Biochemist: The target is the roadblock-type dynein light chain from Cryptococcus neoformans var. grubii: MQSAPEVETTLARLSTYRNIRGVMVLTRTRHTADTSNTSDTAVLQTTGTVFEGDGGKRYASAVESIVGGVTKALKECDESDEPKFMRIRTKKHELIITPDDKYVLVVLQDPGQ

The starting nanobody, numbered sequentially along its chain, is: QVQLQESGGGLVQPGGSLRLSCAASGDFDSVLQVGWYRQAPGHQRELVAVKILLAKPDYTESVKGRFTISRDNARKMVYLQMNSLKPEDTAVYYCNAMSLIPRSSYSDEYGYWGQGTQVTVSS

Structure prediction before any mutation:
């Protein structure tokens, strides 16, 4: 499956905006053969210094927790529901999370730009 | 920032097909989500189809398998292919785009709307 060109194109497009601190794409794997938890979400590609090194790992872990928690909460209300788009205003930034079956796209940006 | 203009509506017989187009101008590259909504007289505007970047499209149940949304970034276009049209699909169809840049912190003013295009399905 060749999804890397679409990911690269999307990151290149979004990265042209000055208000964006970083863009991160996570792959969602159901399970690797030797692990069985959602903490195996892999960082596919990033832009922006905020997501380099340990920063990227911390944000990836946080996003995984957010998506998992929101998914669990929504399913308690409607088992057929799932999050598709989240826009979270924090004290410092705005975090946009778009989960899908295969990918999670994450944007960290400054609001009001 | 983003301006949207629909076209492609018209009168069609039941079972027929139409392709709606939505031409975007301005900062289409900032748009994270595109969608089509429809509104019949006396009803509230309802979602028909939505496409968020890398995610699979989602559709309201009544159009699944018949309608297809697509986005062409190079041409700055959003499309809705409508097949197997039914009289119940008669409505004004609106193109919608939601930007990563908010217009206001406290509303759903992230969105931009076209003026709509009429689709009428009757024999």
């Amino acid at each position: 499956m060749q999804s890397a060109p679409e990911v690269e194109t999307t990151l290149a497009r979004l990265s042209t905006y000055r208000n964006i601190r970083g863009v991160m794409v996570l792959t969602r794997t159901r399970h690797t053969a030797d692990t069985s938890n959602t903490s195996d979400t892999a960082v596919l590609q990033t832009t922006g210094t905020v997501f380099e090194g340990d920063g990227g790992k911390r944000y990836a872990s946080a996003v995984e927790s957010i998506v998992g928690g929101v998914t669990k909460a929504l399913k308690e209300c409607d088992e057929s529901d799932e999050p598709k788009f989240m826009r979270i205003r924090t004290k410092k930034h705005e975090l946009i999370i778009t989960p899908d079956d295969k990918y999670v796209l994450v944007v960290l940006q400054d609001p009001g730009q | 920032q983003v301006q949207l203009q629909e076209s492609g509506g018209g009168l069609v017989q039941p079972g027929g097909s139409l392709r709606l187009s939505c031409a975007a101008s301005g900062d289409f590259d900032s748009v994270l989500q595109v969608g089509w909504y429809r509104q019949a007289p006396g009803h509230q505007r309802e979602l028909v189809a939505v496409k968020i970047l890398l995610a699979k499209p989602d559709y309201t149940e009544s159009v699944k398998g018949r309608f297809t949304i697509s986005r062409d970034n190079a041409r700055k276009m959003v499309y809705l292919q409508m097949n197997s049209l039914k009289p119940e699909d008669t409505a004004v169809y609106y193109c919608n785009a939601m930007s990563l840049i908010p217009r206001s912190s406290y509303s759903d003013e992230y969105g931009y709307w076209g003026q709509g295009t009429q689709v009428t399905v009757s024999s």

Structural biologist: All structures and outcomes here are computed, and none has been checked by experiment.

Biochemist: What happens with A55Y/K56A in the nanobody's CDR2?

Structural biologist: A55 rests against target D100, while K56 makes a backbone hydrogen bond to that residue and a salt bridge to target D101. The variant ranks worse and has no reliable pose. Tyrosine may crowd the target loop, and alanine cannot form the salt bridge, so either could be responsible.

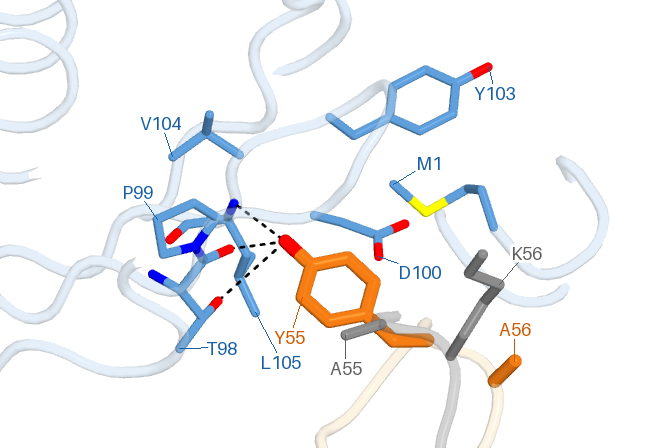
A55Y/K56A near target P99, D100 and Y103, with old side chains gray, new ones orange and target residues blue. Each close-up shows one of several predicted models, with close polar atoms joined by dashes; some don't hold up in repeat predictions, and the text doesn't count them.

Biochemist: How about L53P/L100T?

Structural biologist: L53 in CDR2 contacts target L105. L100 in CDR3 lies against target I20, with backbone hydrogen bonds to R87 and Q109. The pair is predicted to be tolerated, without gain, so the parent sequence stays. P53 only grazes the target, while T100 touches I20 and I96 and keeps the Q109 bond. Binder D27 and Y110 lose their hydrogen bonds to target Y17 and E94, but L32 reaches target L14 and V31 gains a backbone bond to target R13, which may compensate.

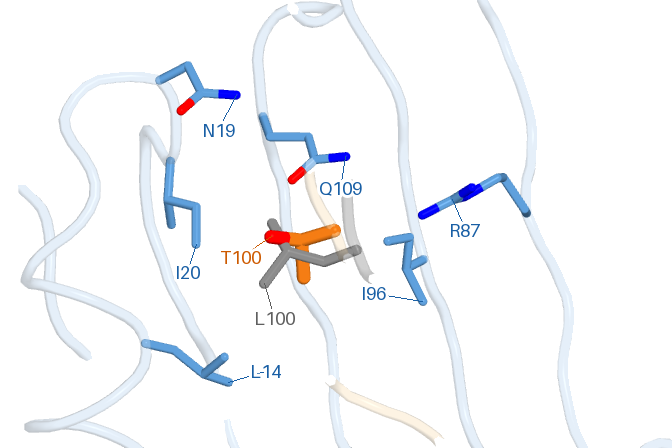
L100T beside target I20, I96 and Q109.

Biochemist: And L54R/A55H?

Structural biologist: L54 in CDR2 sits against target E6, V7 and V25, and A55 against D100. Predicted binding is much weaker, and the placement becomes uncertain. Arginine could in principle pair with E6, but the two valines probably favor a hydrophobic partner. Histidine may also be too bulky at 55.

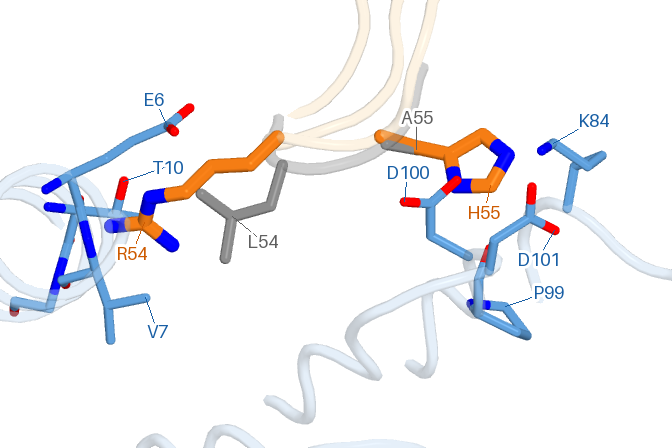
L54R/A55H overlaid on the parent pose, near target E6, V7 and D100.

Biochemist: What does D27F/P102E do?

Structural biologist: D27 in CDR1 lies against target Y17 and hydrogen-bonds to it, while P102 in CDR3 just brushes target G112. This is a poorer predicted binder, with no dependable pose. Phenylalanine gives up the hydrogen bond, and removing proline may loosen CDR3, but I cannot separate the effects.

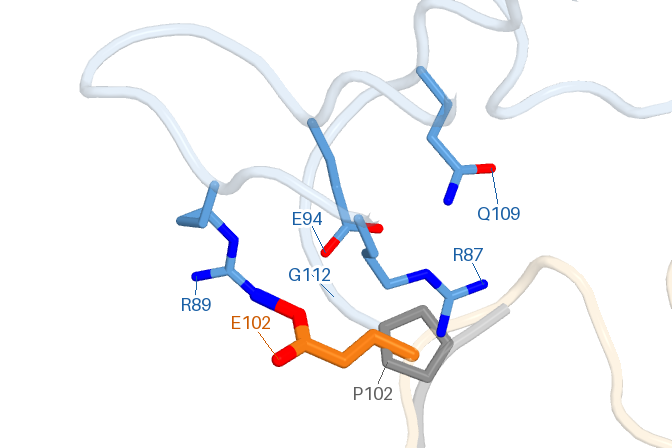
P102E with target R87, E94 and G112.

Biochemist: What about L53Q/L54Q?

Structural biologist: These CDR2 leucines cover target L105 and the E6, V7 and V25 patch, respectively. The variant comes out far behind in the prediction, with no settled binding mode. Polar amides are probably a poor cover for this largely hydrophobic surface. Since proline is accepted at 53, I suspect position 54 more.

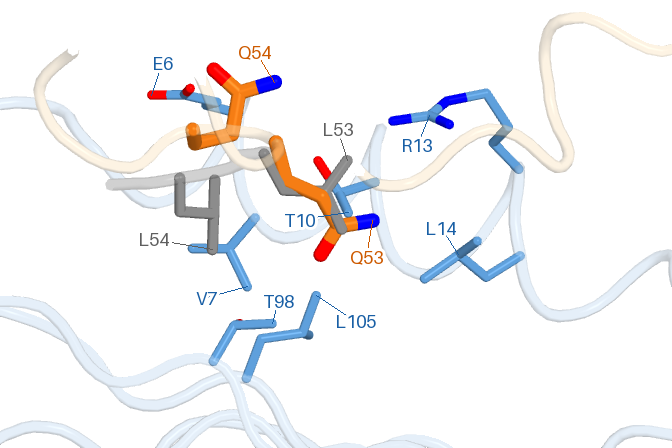
L53Q/L54Q overlaid on the parent pose, near target V7, T10 and L105.

Biochemist: How does M98D/L100I fare?

Structural biologist: In CDR3, M98 touches target F85, and L100 has its I20 contact and backbone bonds to R87 and Q109. The ranking is essentially unchanged, and the parent sequence is retained. D98 makes no consistent contact, while I100 keeps both bonds and touches target I96 as well as I20. Either the methionine contributes little here or isoleucine offsets its loss.

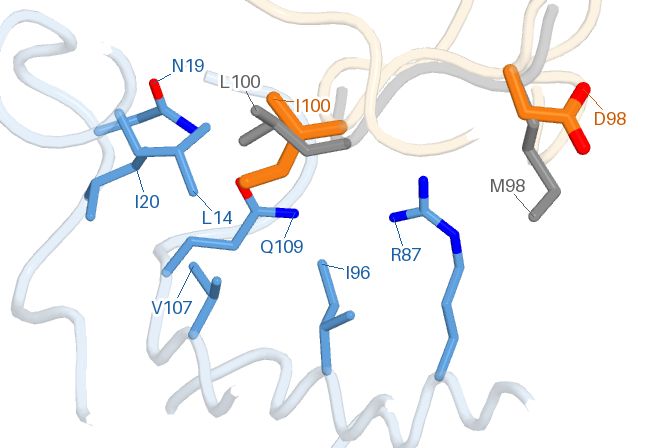
M98D/L100I with target I20, R87, I96 and Q109.

Biochemist: And L54H/I101S?

Structural biologist: L54 occupies the patch around target V7 and V25, whereas I101 in CDR3 hardly meets target Q113. The pair is predicted to be severely damaging, and no trustworthy pose emerges. Given how little I101 touches, the likelier cause is another polar residue at 54, though that remains an inference.

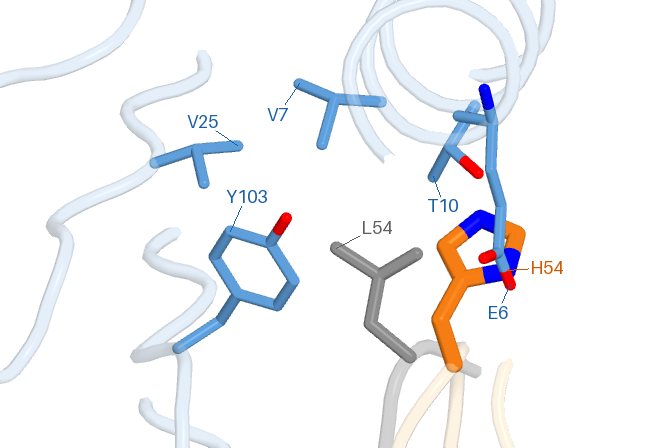
L54H overlaid on the parent pose, near target E6, V7 and V25.

Biochemist: What comes of I52H/L53Y?

Structural biologist: I52 in CDR2 lies across target K84, F85 and T98, and L53 meets L105. Predicted binding is weaker, with the nanobody's position unresolved. Two rigid rings may fit poorly where aliphatic side chains sit against the target's sheet.

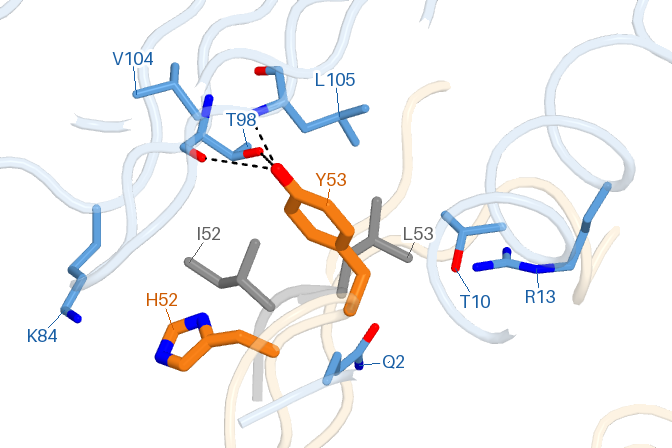
I52H/L53Y near target K84, T98 and L105.

Biochemist: How about S99K/L100F in CDR3?

Structural biologist: Both original residues make backbone hydrogen bonds to target R87, and L100 also engages I20 and Q109. The variant ranks far worse and lacks a credible pose. Lysine brings positive charge near an arginine, and phenylalanine may be too large for the space beside I20. Either could displace the bonded backbone.

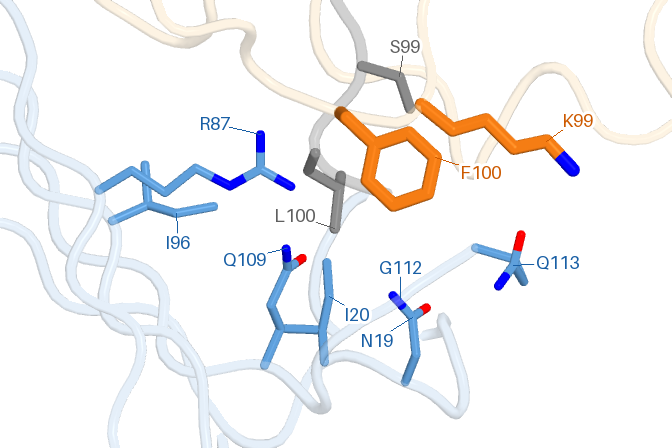
S99K/L100F near target I20, R87 and Q109.

Biochemist: And D27K/L100S?

Structural biologist: D27 is the CDR1 partner of target Y17, and L100 provides CDR3's hydrophobic contact with target I20. This comes out behind in the prediction, without a well-defined complex. Serine offers less nonpolar surface than even the tolerated threonine, and lysine reverses a charge on the loop facing target R13. Both are plausible costs.

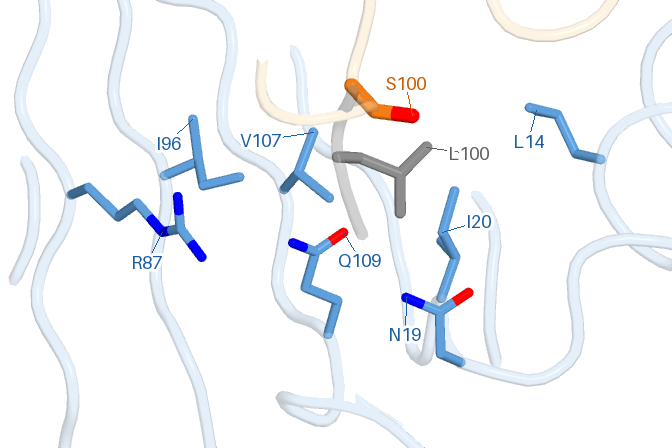
L100S with target L14, I20 and I96.

Biochemist: What does I52L/L54I do?

Structural biologist: In CDR2, I52 contacts target K84, F85 and T98, and L54 contacts E6, V7 and V25. The variant is a better predicted binder and becomes the parent sequence. L52 keeps F85 and T98. I54 keeps E6 and V7, trades V25 for T10, Y103 and L105, and makes a backbone bond to target Q2. Binder K51 gains a salt bridge to target E6, while binder D58 loses one to target K84. Changing the branching while staying hydrophobic seems to seat the loop better between helix and sheet, though neither mutation can be credited alone.

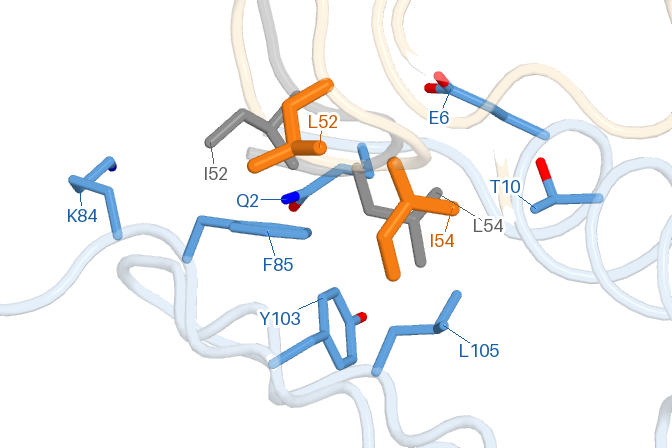
I52L/L54I among target T10, F85, Y103 and L105.

Biochemist: What about Q33M/A55G on that background?

Structural biologist: Q33 in CDR1 has no persistent target contact, and A55 in CDR2 leans on target D100. The pair is predicted to be advantageous, so both mutations join the parent sequence. M33 lies against target K84 and F85, while G55 only skims D100. Binder L52 leaves F85 and reaches D100, binder L32 and L53 pick up target L14 and T10, and the K51 salt bridge disappears. Methionine suits an aromatic neighbor, and glycine may let CDR2 settle, so both could contribute.

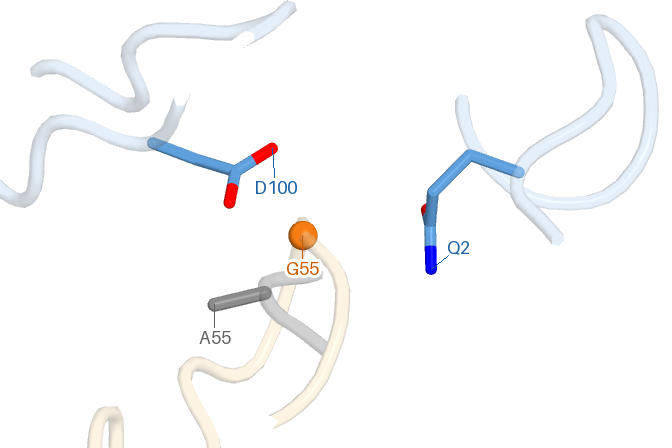
A55G near target Q2 and D100.

Biochemist: And D27N/M98D?

Structural biologist: D27 in CDR1 hydrogen-bonds to target Y17, and M98 in CDR3 touches target F85. The variant ranks worse. N27 stays against Y17 without the bond, and D98 still meets F85. Binder M33 loses target K84, although binder D108 gains a salt bridge to target R89. Aspartate may be an awkward neighbor for F85, but M98D belongs to an earlier tolerated pair, and that variant's background differs, so the cause is unclear.

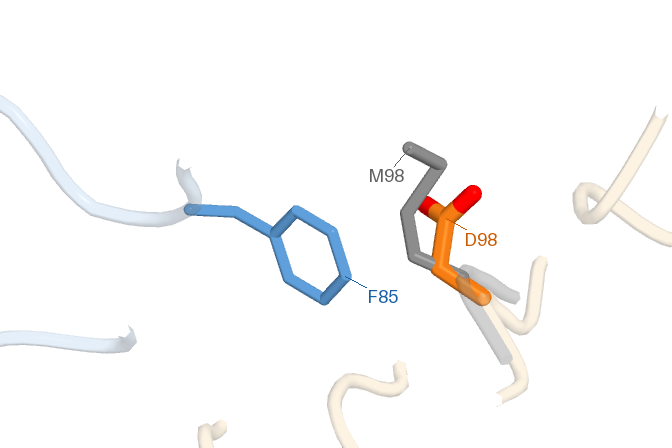
M98D beside target F85.

Biochemist: How does S99D/L100Y fare?

Structural biologist: Both CDR3 residues bond to target R87 through the backbone. L100 also bonds to Q109 and now nestles among target Y17, I20, V107 and Q109. Predicted binding is far weaker, and no pose is convincing. Aspartate might be expected to suit R87, but an aromatic ring at 100 may again overfill the site, or position 99 may need its serine.

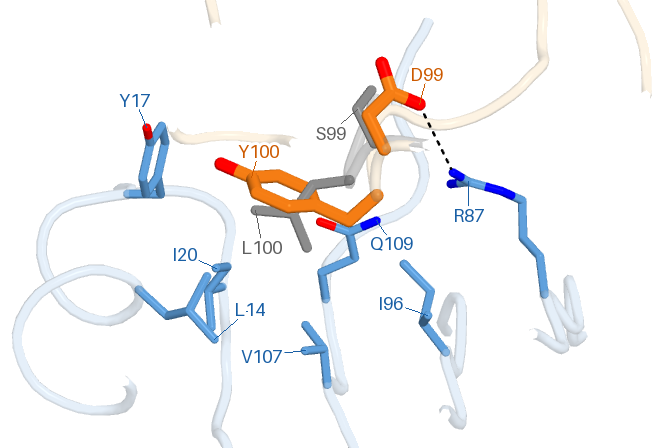
S99D/L100Y near target Y17, I20, R87 and V107.

Biochemist: What happens with D27I/L32R in CDR1?

Structural biologist: D27 pairs with target Y17, and L32 sits among target L14, F85 and I96. This is a much poorer predicted binder, with no reliable placement. Burying arginine in that hydrophobic cluster is the likely problem, though isoleucine also removes the charge and hydrogen bond at 27.

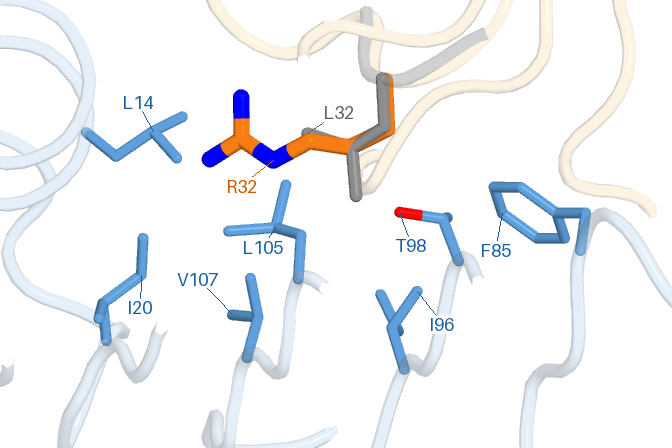
L32R overlaid on the parent pose, among target L14, F85 and I96.

Biochemist: And L100I/I101D in CDR3?

Structural biologist: L100 contacts target Y17, I20, V107 and Q109, with backbone bonds to R87 and Q109, while I101 touches target Q113. The variant comes out ahead in the prediction and becomes the parent sequence. I100 keeps both bonds and lies against Y17, I20 and I96. Binder D101 adds a backbone bond to target R87, and binder S104 and S105 also hydrogen-bond to that arginine. Binder D27 loses its Y17 bond, and M33 its K84 contact. The richer network around R87 probably outweighs those losses, although neither mutation appears alone.

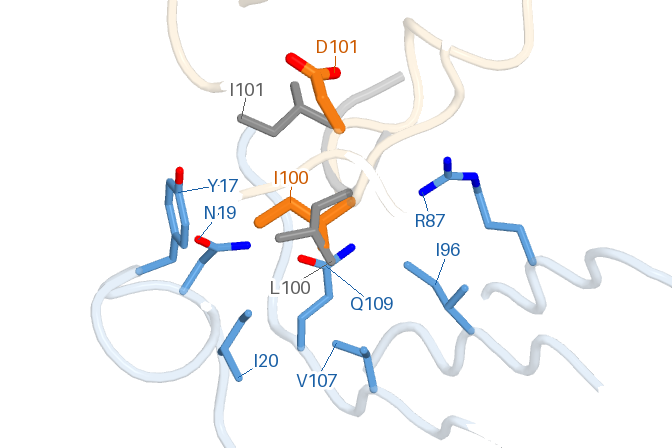
L100I/I101D with target Y17, I20, R87 and I96.

Biochemist: What about L52F/S99N?

Structural biologist: L52 in CDR2 rests on target K84, T98 and D100, and S99 in CDR3 makes its backbone bond to target R87. The pair is predicted to be very damaging, leaving the pose undetermined. Both replacements are larger, so crowding at either site could explain it.

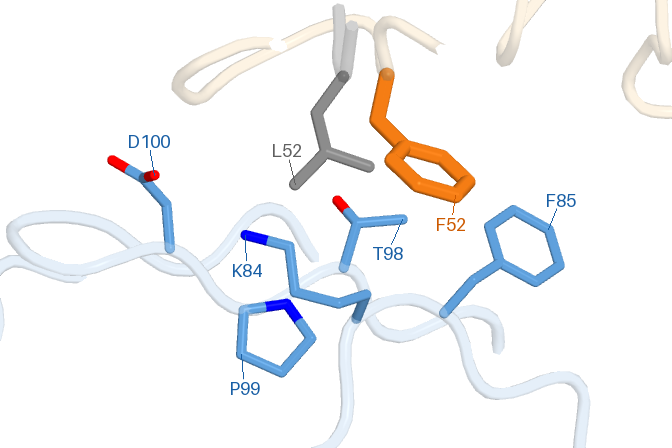
L52F near target K84, F85, T98 and D100.

Biochemist: Which design is best overall?

Structural biologist: The one carrying Q33M/I52L/L54I/A55G/L100I/I101D. It ranks far better than the start, with moderate confidence in its predicted interface. Its sequence is: QVQLQESGGGLVQPGGSLRLSCAASGDFDSVLMVGWYRQAPGHQRELVAVKLLIGKPDYTESVKGRFTISRDNARKMVYLQMNSLKPEDTAVYYCNAMSIDPRSSYSDEYGYWGQGTQVTVSS

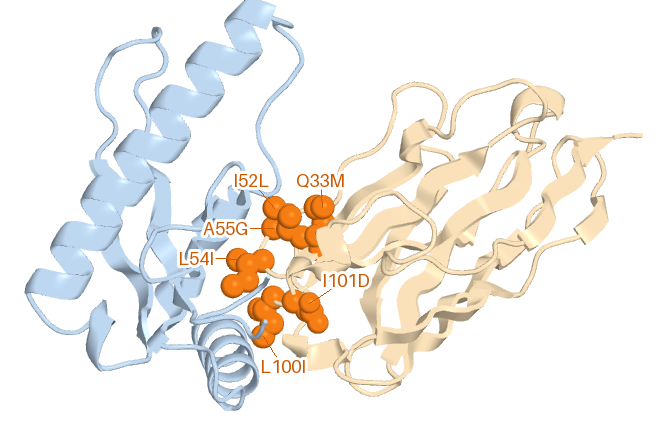
The final complex, with the target pale blue, the binder pale orange and side chains that differ from the start as orange spheres.

Biochemist: So what does this target want from a binder?

Structural biologist: The predictions favor aliphatic side chains across its helix and sheet. That means binder L32 against target L14, F85 and I96, binder L52 against K84 and T98, binder I54 against T10, Y103 and L105, and binder I100 against Y17, I20 and I96. Methionines at 33 and 98 cover target F85, and a small residue appears to suit 55.

Polar contacts surround that core. Binder D29 and S30 engage target R13 and Y17, the K56 backbone bonds to target D100, and binder D58 pairs with target K84. CDR3 holds target R87 through backbone bonds from 99 to 101 and hydrogen bonds from S104 and S105.

The predictions argue against arginine at 32, polar or charged residues at 54, and rings at 52, 55 or 100. Every variant replacing D27 or S99 also ranks worse. Because the mutations all come in pairs, these preferences for individual positions remain inferences.